Researcher: The target is a TIGR01244 family phosphatase from Hyphomicrobiales: MFFFRGSKPSIRKIDDRCSISGQIGVDDVKAIAEAGFKAIVCSRPDNEQSGQPAFADIAREARKHGLAAAHIPVSGFLTQSQAMRFRETMDAVDGPVLVYCLSGARAASLYSTYRK

The starting binder is a nanobody: QVQLQESGGGLVQAGGSLRLSCAASGGTSDINAMAWFRQAPGKAREFAAGIRFDDGSTDYEDSVKGRFTISRDNAKNTMYLQMNSLKPEDTAVYYCAASSIYLGPTLSPPKQYNYWGKGTQVTVSS

How does it sit, numbering each chain sequentially?

Modeller: In CDR2, Asp54 and Asp55 form salt bridges with target Arg63, and in CDR1, Asp30 rests against target Arg85. CDR3 reaches from target Phe55 and Ala69 across to Glu88 and Asp94. All structures and binding outcomes here are predictions, with no measured affinities behind them. Each mutant is compared with the template, the best design so far.

Researcher: Pro105 lies against target Gly66, and Tyr115 hydrogen-bonds to target Glu88. What about tyrosine in place of Pro105 and lysine in place of Tyr115?

Modeller: Predicted affinity decreases sharply, and no reliable pose emerges. Tyrosine may be too bulky beside Gly66, but either mutation could be responsible.

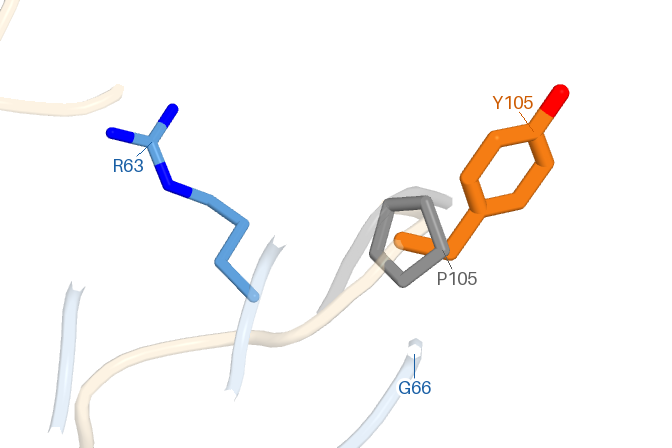
Tyrosine in place of Pro105 near target Arg63 and Gly66, with the old side chain gray, the new one orange and target residues blue. Dashes in these pictures mark polar contacts in a single prediction; only those that persist from model to model count as bonds in the text.

Researcher: And alanine in place of Pro105, with arginine in place of Tyr115?

Modeller: The modelled interaction gets stronger, and this mutant becomes the template. Ala105 makes a backbone hydrogen bond with target Gly66, and Arg115 a salt bridge with target Glu88. Alanine has the backbone NH that proline lacks, and arginine complements the acid, so both may help.

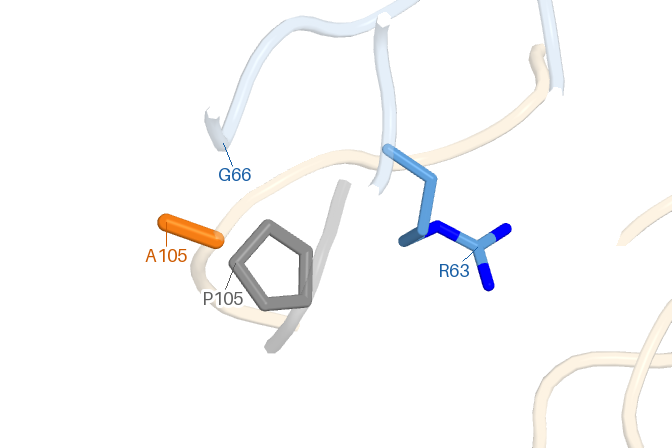
Alanine in place of Pro105, with target Arg63 and Gly66.

Researcher: Gln112 grazes target Ala92, and Asn114 hydrogen-bonds to target Glu88. What about asparagine in place of Gln112 and isoleucine in place of Asn114?

Modeller: The pair is predicted to destabilize the complex greatly. Asn112 remains peripheral, Ile114 contacts Glu88 without a hydrogen bond, and Ala105 loses its bond to target Gly66. Those lost bonds may account for the drop.

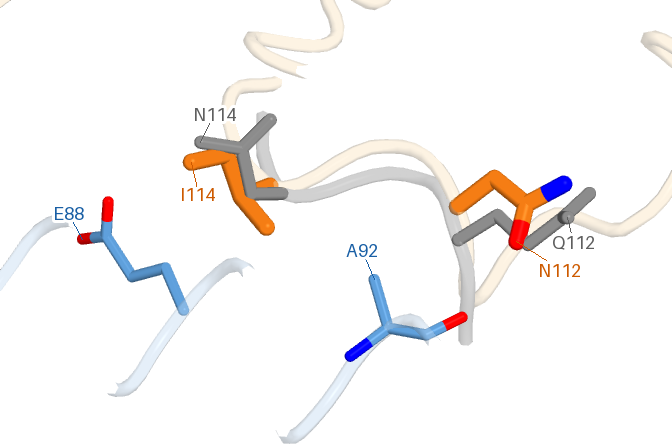
Asparagine in place of Gln112 and isoleucine in place of Asn114, with target Glu88 and Ala92.

Researcher: Asp55 pairs with target Arg63, while Gly104 skims target Arg63 and Gly66 through Ala68. Suppose we put asparagine in place of Asp55 and serine in place of Gly104?

Modeller: The modelled interaction gets much weaker. Ser104 settles against target Gly66 and Leu67, but neutral Asn55 gives up the salt bridge, and Ala105 loses its backbone bond. Both the missing charge and a disturbed loop could contribute.

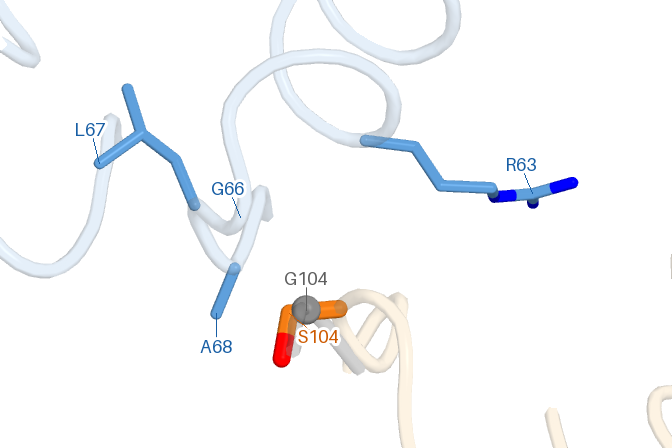
Serine in place of Gly104, with target Arg63, Gly66, Leu67 and Ala68.

Researcher: Gly104 and Gln112 both touch the target only lightly. What about leucine in place of Gly104 and arginine in place of Gln112?

Modeller: There is a large decrease in predicted affinity, with no trustworthy pose. The loop may need glycine's flexibility, though the arginine's effect cannot be separated out.

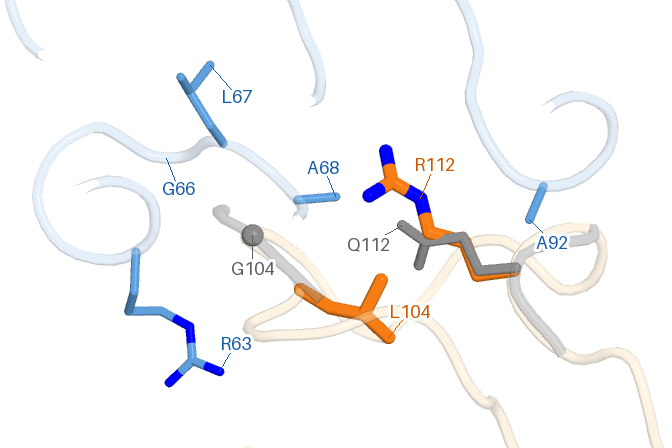
Leucine in place of Gly104 and arginine in place of Gln112, overlaid on the template's pose near target Gly66, Ala68 and Ala92.

Researcher: Ile101 leans on target Thr89. Tyr102 contacts target Phe55 and Ala69, bonding to the latter's backbone. What about valine in place of Ile101 and aspartate in place of Tyr102?

Modeller: Predicted affinity decreases steeply, and the binder's placement is uncertain. Both mutations remove nonpolar surface, and aspartate would bring a charge to a hydrophobic patch, which is probably costly.

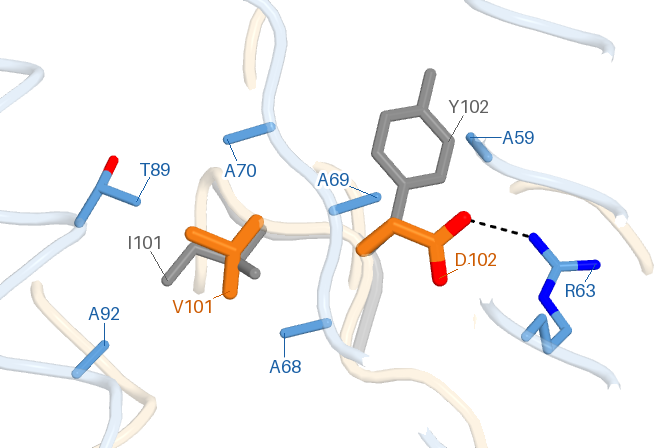
Valine in place of Ile101 and aspartate in place of Tyr102, with target Ala59, Ala69 and Thr89.

Researcher: Leu103 hydrogen-bonds through its backbone to target Arg63. Lys111 bridges to target Asp94, touches Ala92 and bonds to the backbone of Asp91. What about arginine in place of Leu103 and threonine in place of Lys111?

Modeller: These are predicted to destabilize the complex severely, and the pose is unresolved. Threonine cannot keep the salt bridge, and another positive charge near Arg63 may be unwelcome.

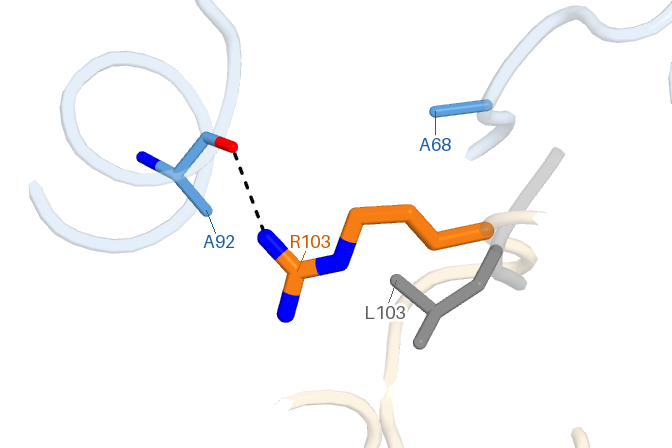
Arginine in place of Leu103, with target Ala68 and Ala92.

Researcher: Ser100 has no consistent target contact, and Tyr102 sits on target Phe55 and Ala69. What about tryptophan in place of each?

Modeller: Predicted affinity increases, making this the template. Trp100 lies against target Arg85 and hydrogen-bonds to Glu88. Trp102 keeps the backbone bond and covers target Phe55, Ala56, Ala59 and Ala69. Binder Asp30 gains a salt bridge to Arg85, although Ala105 no longer rests on Gly66 and Asn114 loses its bond to Glu88. The broad rings probably bury more surface, especially where small alanines leave room.

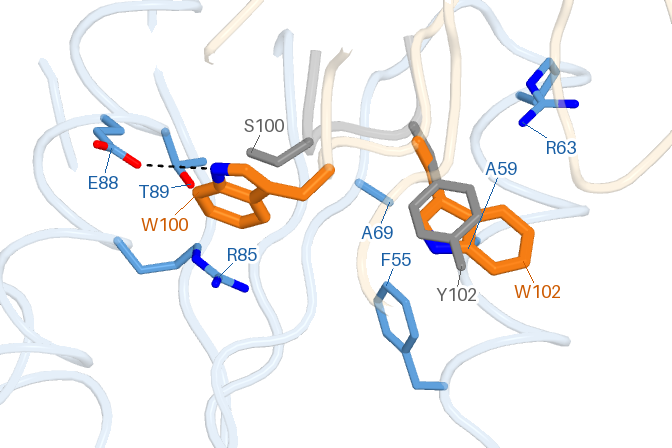
Tryptophan in place of Ser100 and Tyr102, with target Phe55, Ala59, Ala69, Arg85 and Glu88.

Researcher: Leu103 has its backbone bond to target Arg63, and Asn114 now only brushes target Glu88. What about methionine in place of Leu103 and isoleucine in place of Asn114?

Modeller: The pair is predicted to stabilize the complex and is carried forward. Ile114 rests on Glu88, while Met103 loses the bond and merely skims target Arg63, Leu67 and Ala68. Isoleucine appeared in an earlier, weaker mutant, but here it has a different partner mutation and no hydrogen bond to sacrifice, which may explain the difference.

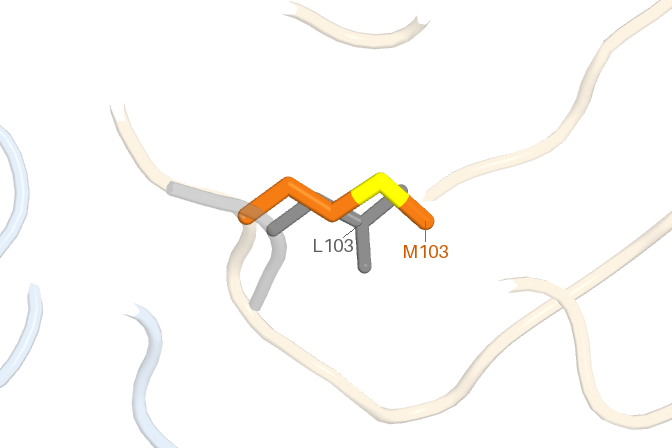
Methionine in place of Leu103, with no target residue near enough to be drawn.

Researcher: Arg52 lies against target Arg63 despite their like charges, and Ile114 against target Glu88. What about glutamine in place of Arg52 and tyrosine in place of Ile114?

Modeller: The modelled interaction gets far weaker. Gln52 still contacts Arg63, and Tyr114 contacts Glu88 and adds a hydrogen bond to its backbone. The contacts don't explain the loss.

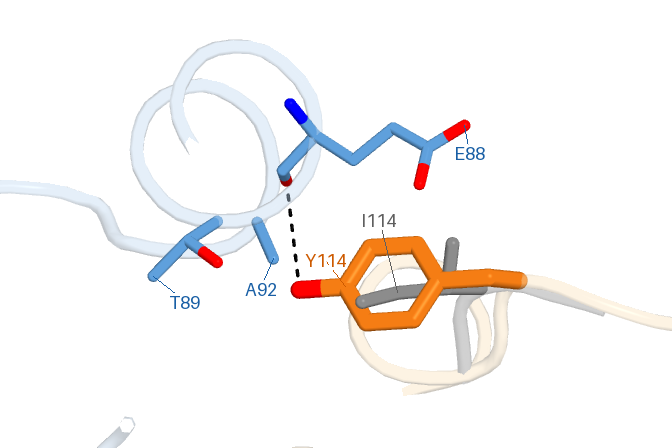
Tyrosine in place of Ile114, with target Glu88, Thr89 and Ala92.

Researcher: Trp102 covers the target's Phe55 patch, and Gln112 grazes target Ala68, Ala92 and Val93. What about proline in place of Trp102 and phenylalanine in place of Gln112?

Modeller: Predicted affinity decreases greatly, without a dependable pose. Proline removes both the aromatic ring and the backbone NH, so it probably disrupts packing and the pairing with target Ala69. Phenylalanine's share is unknown.

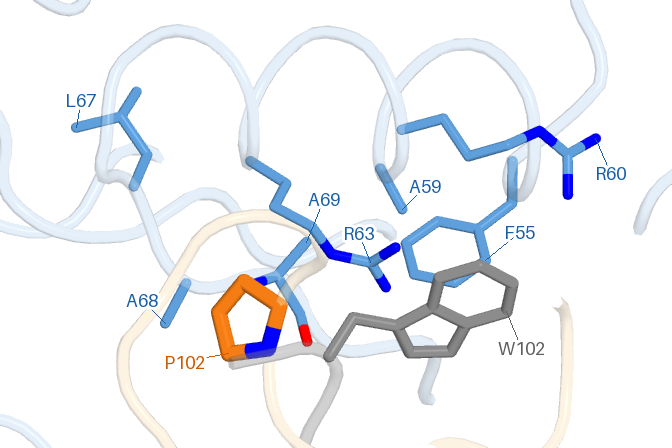
Proline in place of Trp102, overlaid on the template's pose near target Phe55, Ala59 and Ala69.

Researcher: Asp30 bridges to target Arg85. What about glutamate in place of Asp30, with serine in place of Trp102 on the Phe55 patch?

Modeller: The modelled interaction gets weaker. Glu30 keeps the salt bridge, and binder Ser57 gains a hydrogen bond to target Arg63. Ser102 holds on to target Ala69, backbone bond included, but loses Phe55, Ala56 and Ala59. That uncovered surface is the likelier cause.

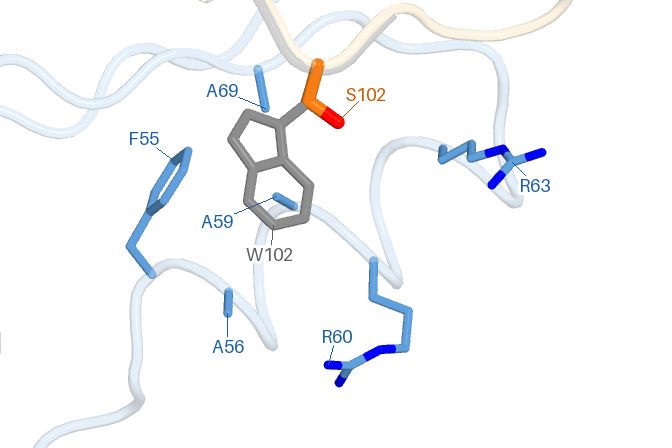
Serine in place of Trp102, with target Phe55, Ala56, Ala59 and Ala69.

Researcher: What about threonine in place of Trp102, with glutamate in place of Asp55, which pairs with target Arg63?

Modeller: This is predicted to destabilize the complex substantially. Glu55 preserves the salt bridge. Thr102 keeps the backbone bond and touches target Ala59 and Ala69, but misses Phe55 and Ala56. Losing the ring probably hurts again, though the contacts don't show why the drop is larger than with serine.

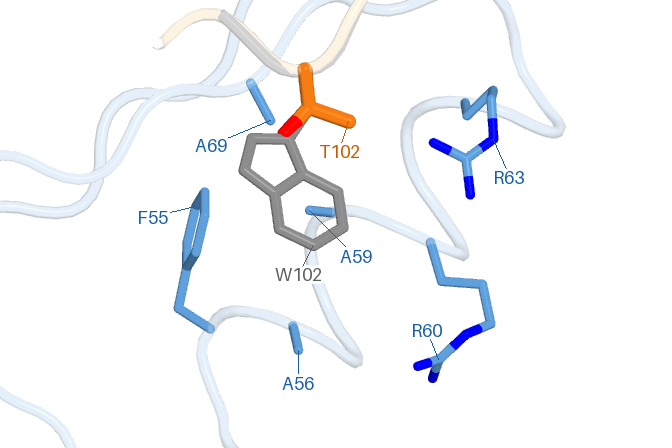
Threonine in place of Trp102, with target Phe55, Ala56, Ala59 and Ala69.

Researcher: Trp100 now lies on target Arg85 and Glu88 and hydrogen-bonds to Thr89. Lys111 touches target Ala92 and pairs with Asp94. What about glutamine in place of Trp100 and tyrosine in place of Lys111?

Modeller: A steep decrease in predicted affinity follows, and the pose is uncertain. Losing either the broad ring or the charge facing Asp94 could be enough.

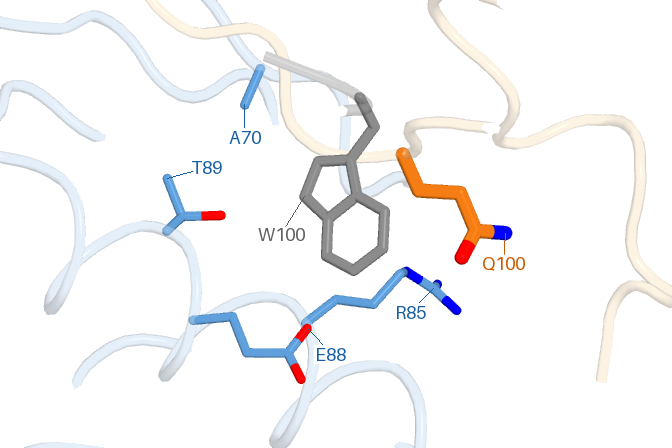
Glutamine in place of Trp100, with target Arg85, Glu88 and Thr89.

Researcher: Arg52 is against target Arg63, and Gln112 just reaches target Ala92. What about valine in place of Arg52 and tyrosine in place of Gln112?

Modeller: Predicted affinity decreases. Val52 still meets Arg63, Tyr112 settles on Ala92, and binder Ser57 bonds to Arg63, but binder Asp54 loses its salt bridge. Arg52 may help organize CDR2, although that bridge survives with glutamine there, so this is at most a partial explanation.

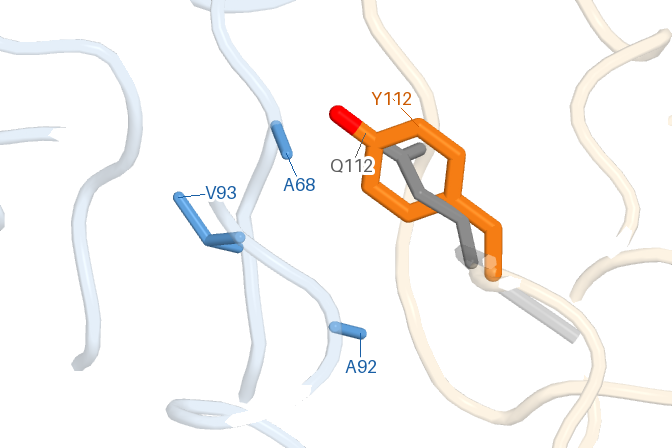
Tyrosine in place of Gln112, with target Ala68, Ala92 and Val93.

Researcher: Asp55 bridges to target Arg63, with Gly104 lightly touching the target nearby. What about tyrosine in place of Asp55 and leucine in place of Gly104?

Modeller: The modelled interaction gets much weaker. Tyr55 hydrogen-bonds to target Arg60 and the backbone of Ala56, while Leu104 finds no lasting contact. The new bonds apparently cannot offset losing the salt bridge, the glycine, or both.

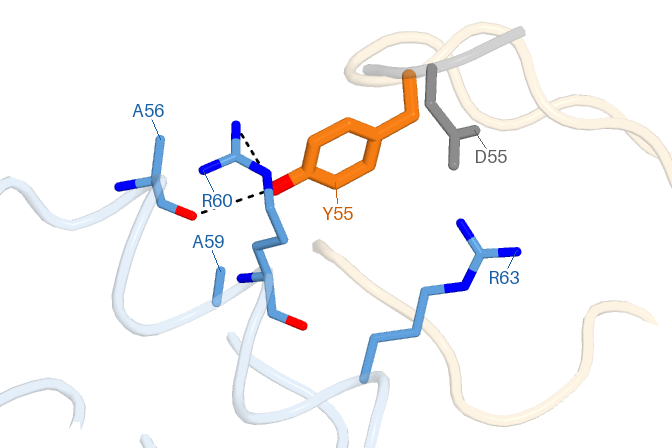
Tyrosine in place of Asp55, with target Ala56, Ala59, Arg60 and Arg63.

Researcher: Ile101 now skims target Ala68, Ala69, Thr89, Ala92 and Val93, and Ile114 rests on target Glu88. What about threonine in place of Ile101 and aspartate in place of Ile114?

Modeller: They are predicted to destabilize the complex heavily, leaving no convincing pose. Aspartate may repel Glu88, and threonine adds polarity to mostly nonpolar surroundings.

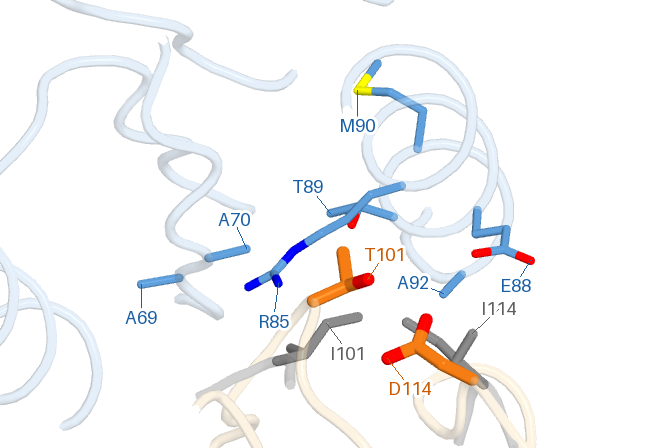
Threonine in place of Ile101 and aspartate in place of Ile114, overlaid on the template's pose near target Glu88, Thr89 and Ala92.

Researcher: Arg52 contacts target Arg63, and Trp100 spans target Arg85, Glu88 and Thr89. What about tryptophan in place of Arg52 and tyrosine in place of Trp100?

Modeller: Predicted affinity decreases sharply. Trp52 hardly reaches Arg63. Tyr100 lies on Arg85 and bonds to Glu88 instead of Thr89. Binder Trp102 shifts off target Phe55 and Ala56 toward Arg63, so the mutations may cost contacts indirectly.

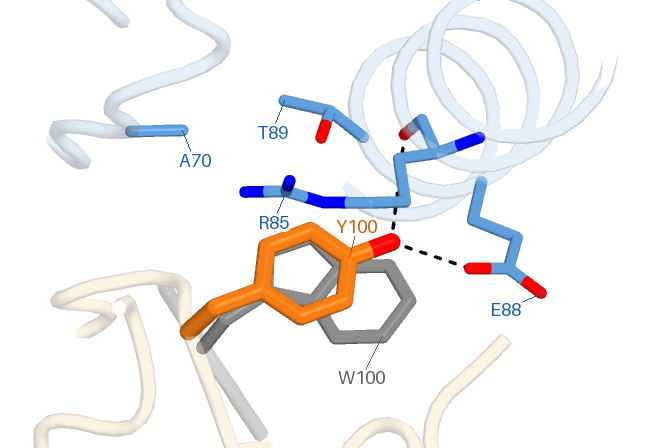
Tyrosine in place of Trp100, with target Arg85, Glu88 and Thr89.

Researcher: Which design comes out best, and what does this target want?

Modeller: The best carries Trp100, Trp102, Met103, Ala105, Ile114 and Arg115. Its predicted affinity is far higher than the starting design's, and its interface is modelled with confidence. Its sequence is: QVQLQESGGGLVQAGGSLRLSCAASGGTSDINAMAWFRQAPGKAREFAAGIRFDDGSTDYEDSVKGRFTISRDNAKNTMYLQMNSLKPEDTAVYYCAASWIWMGATLSPPKQYIRWGKGTQVTVSS

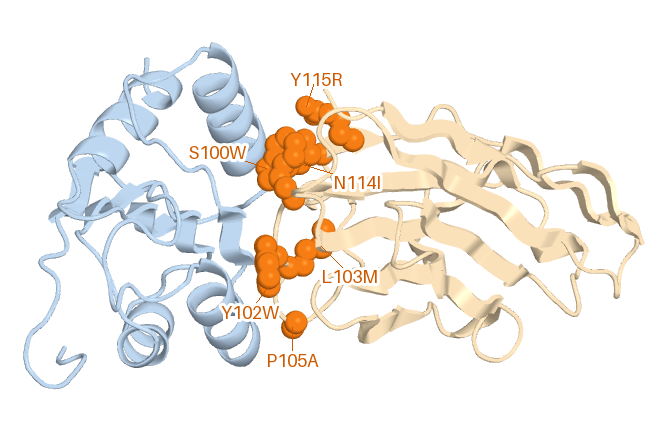
The whole final complex, with the target pale blue, the binder pale orange and side chains that differ from the start as orange spheres.

Modeller: Mutations always come in pairs, so individual credit is tentative. The predictions favor tryptophan at binder position 102, covering target Phe55 and the nearby alanines with its backbone bonded to Ala69, and another at 100, along target Arg85, Glu88 and Thr89. Around these they favor complementary charges: binder Asp54 and Asp55 for target Arg63, Asp30 for Arg85, Lys111 for Asp94 and Arg115 for Glu88. They also favor binder Ile114 against Glu88, Met103 and a small residue at 105, while retaining Arg52, Ile101, Gly104 and Gln112. They argue against small residues or proline at 102, an acid at 114, and giving up a salt bridge merely to gain other contacts.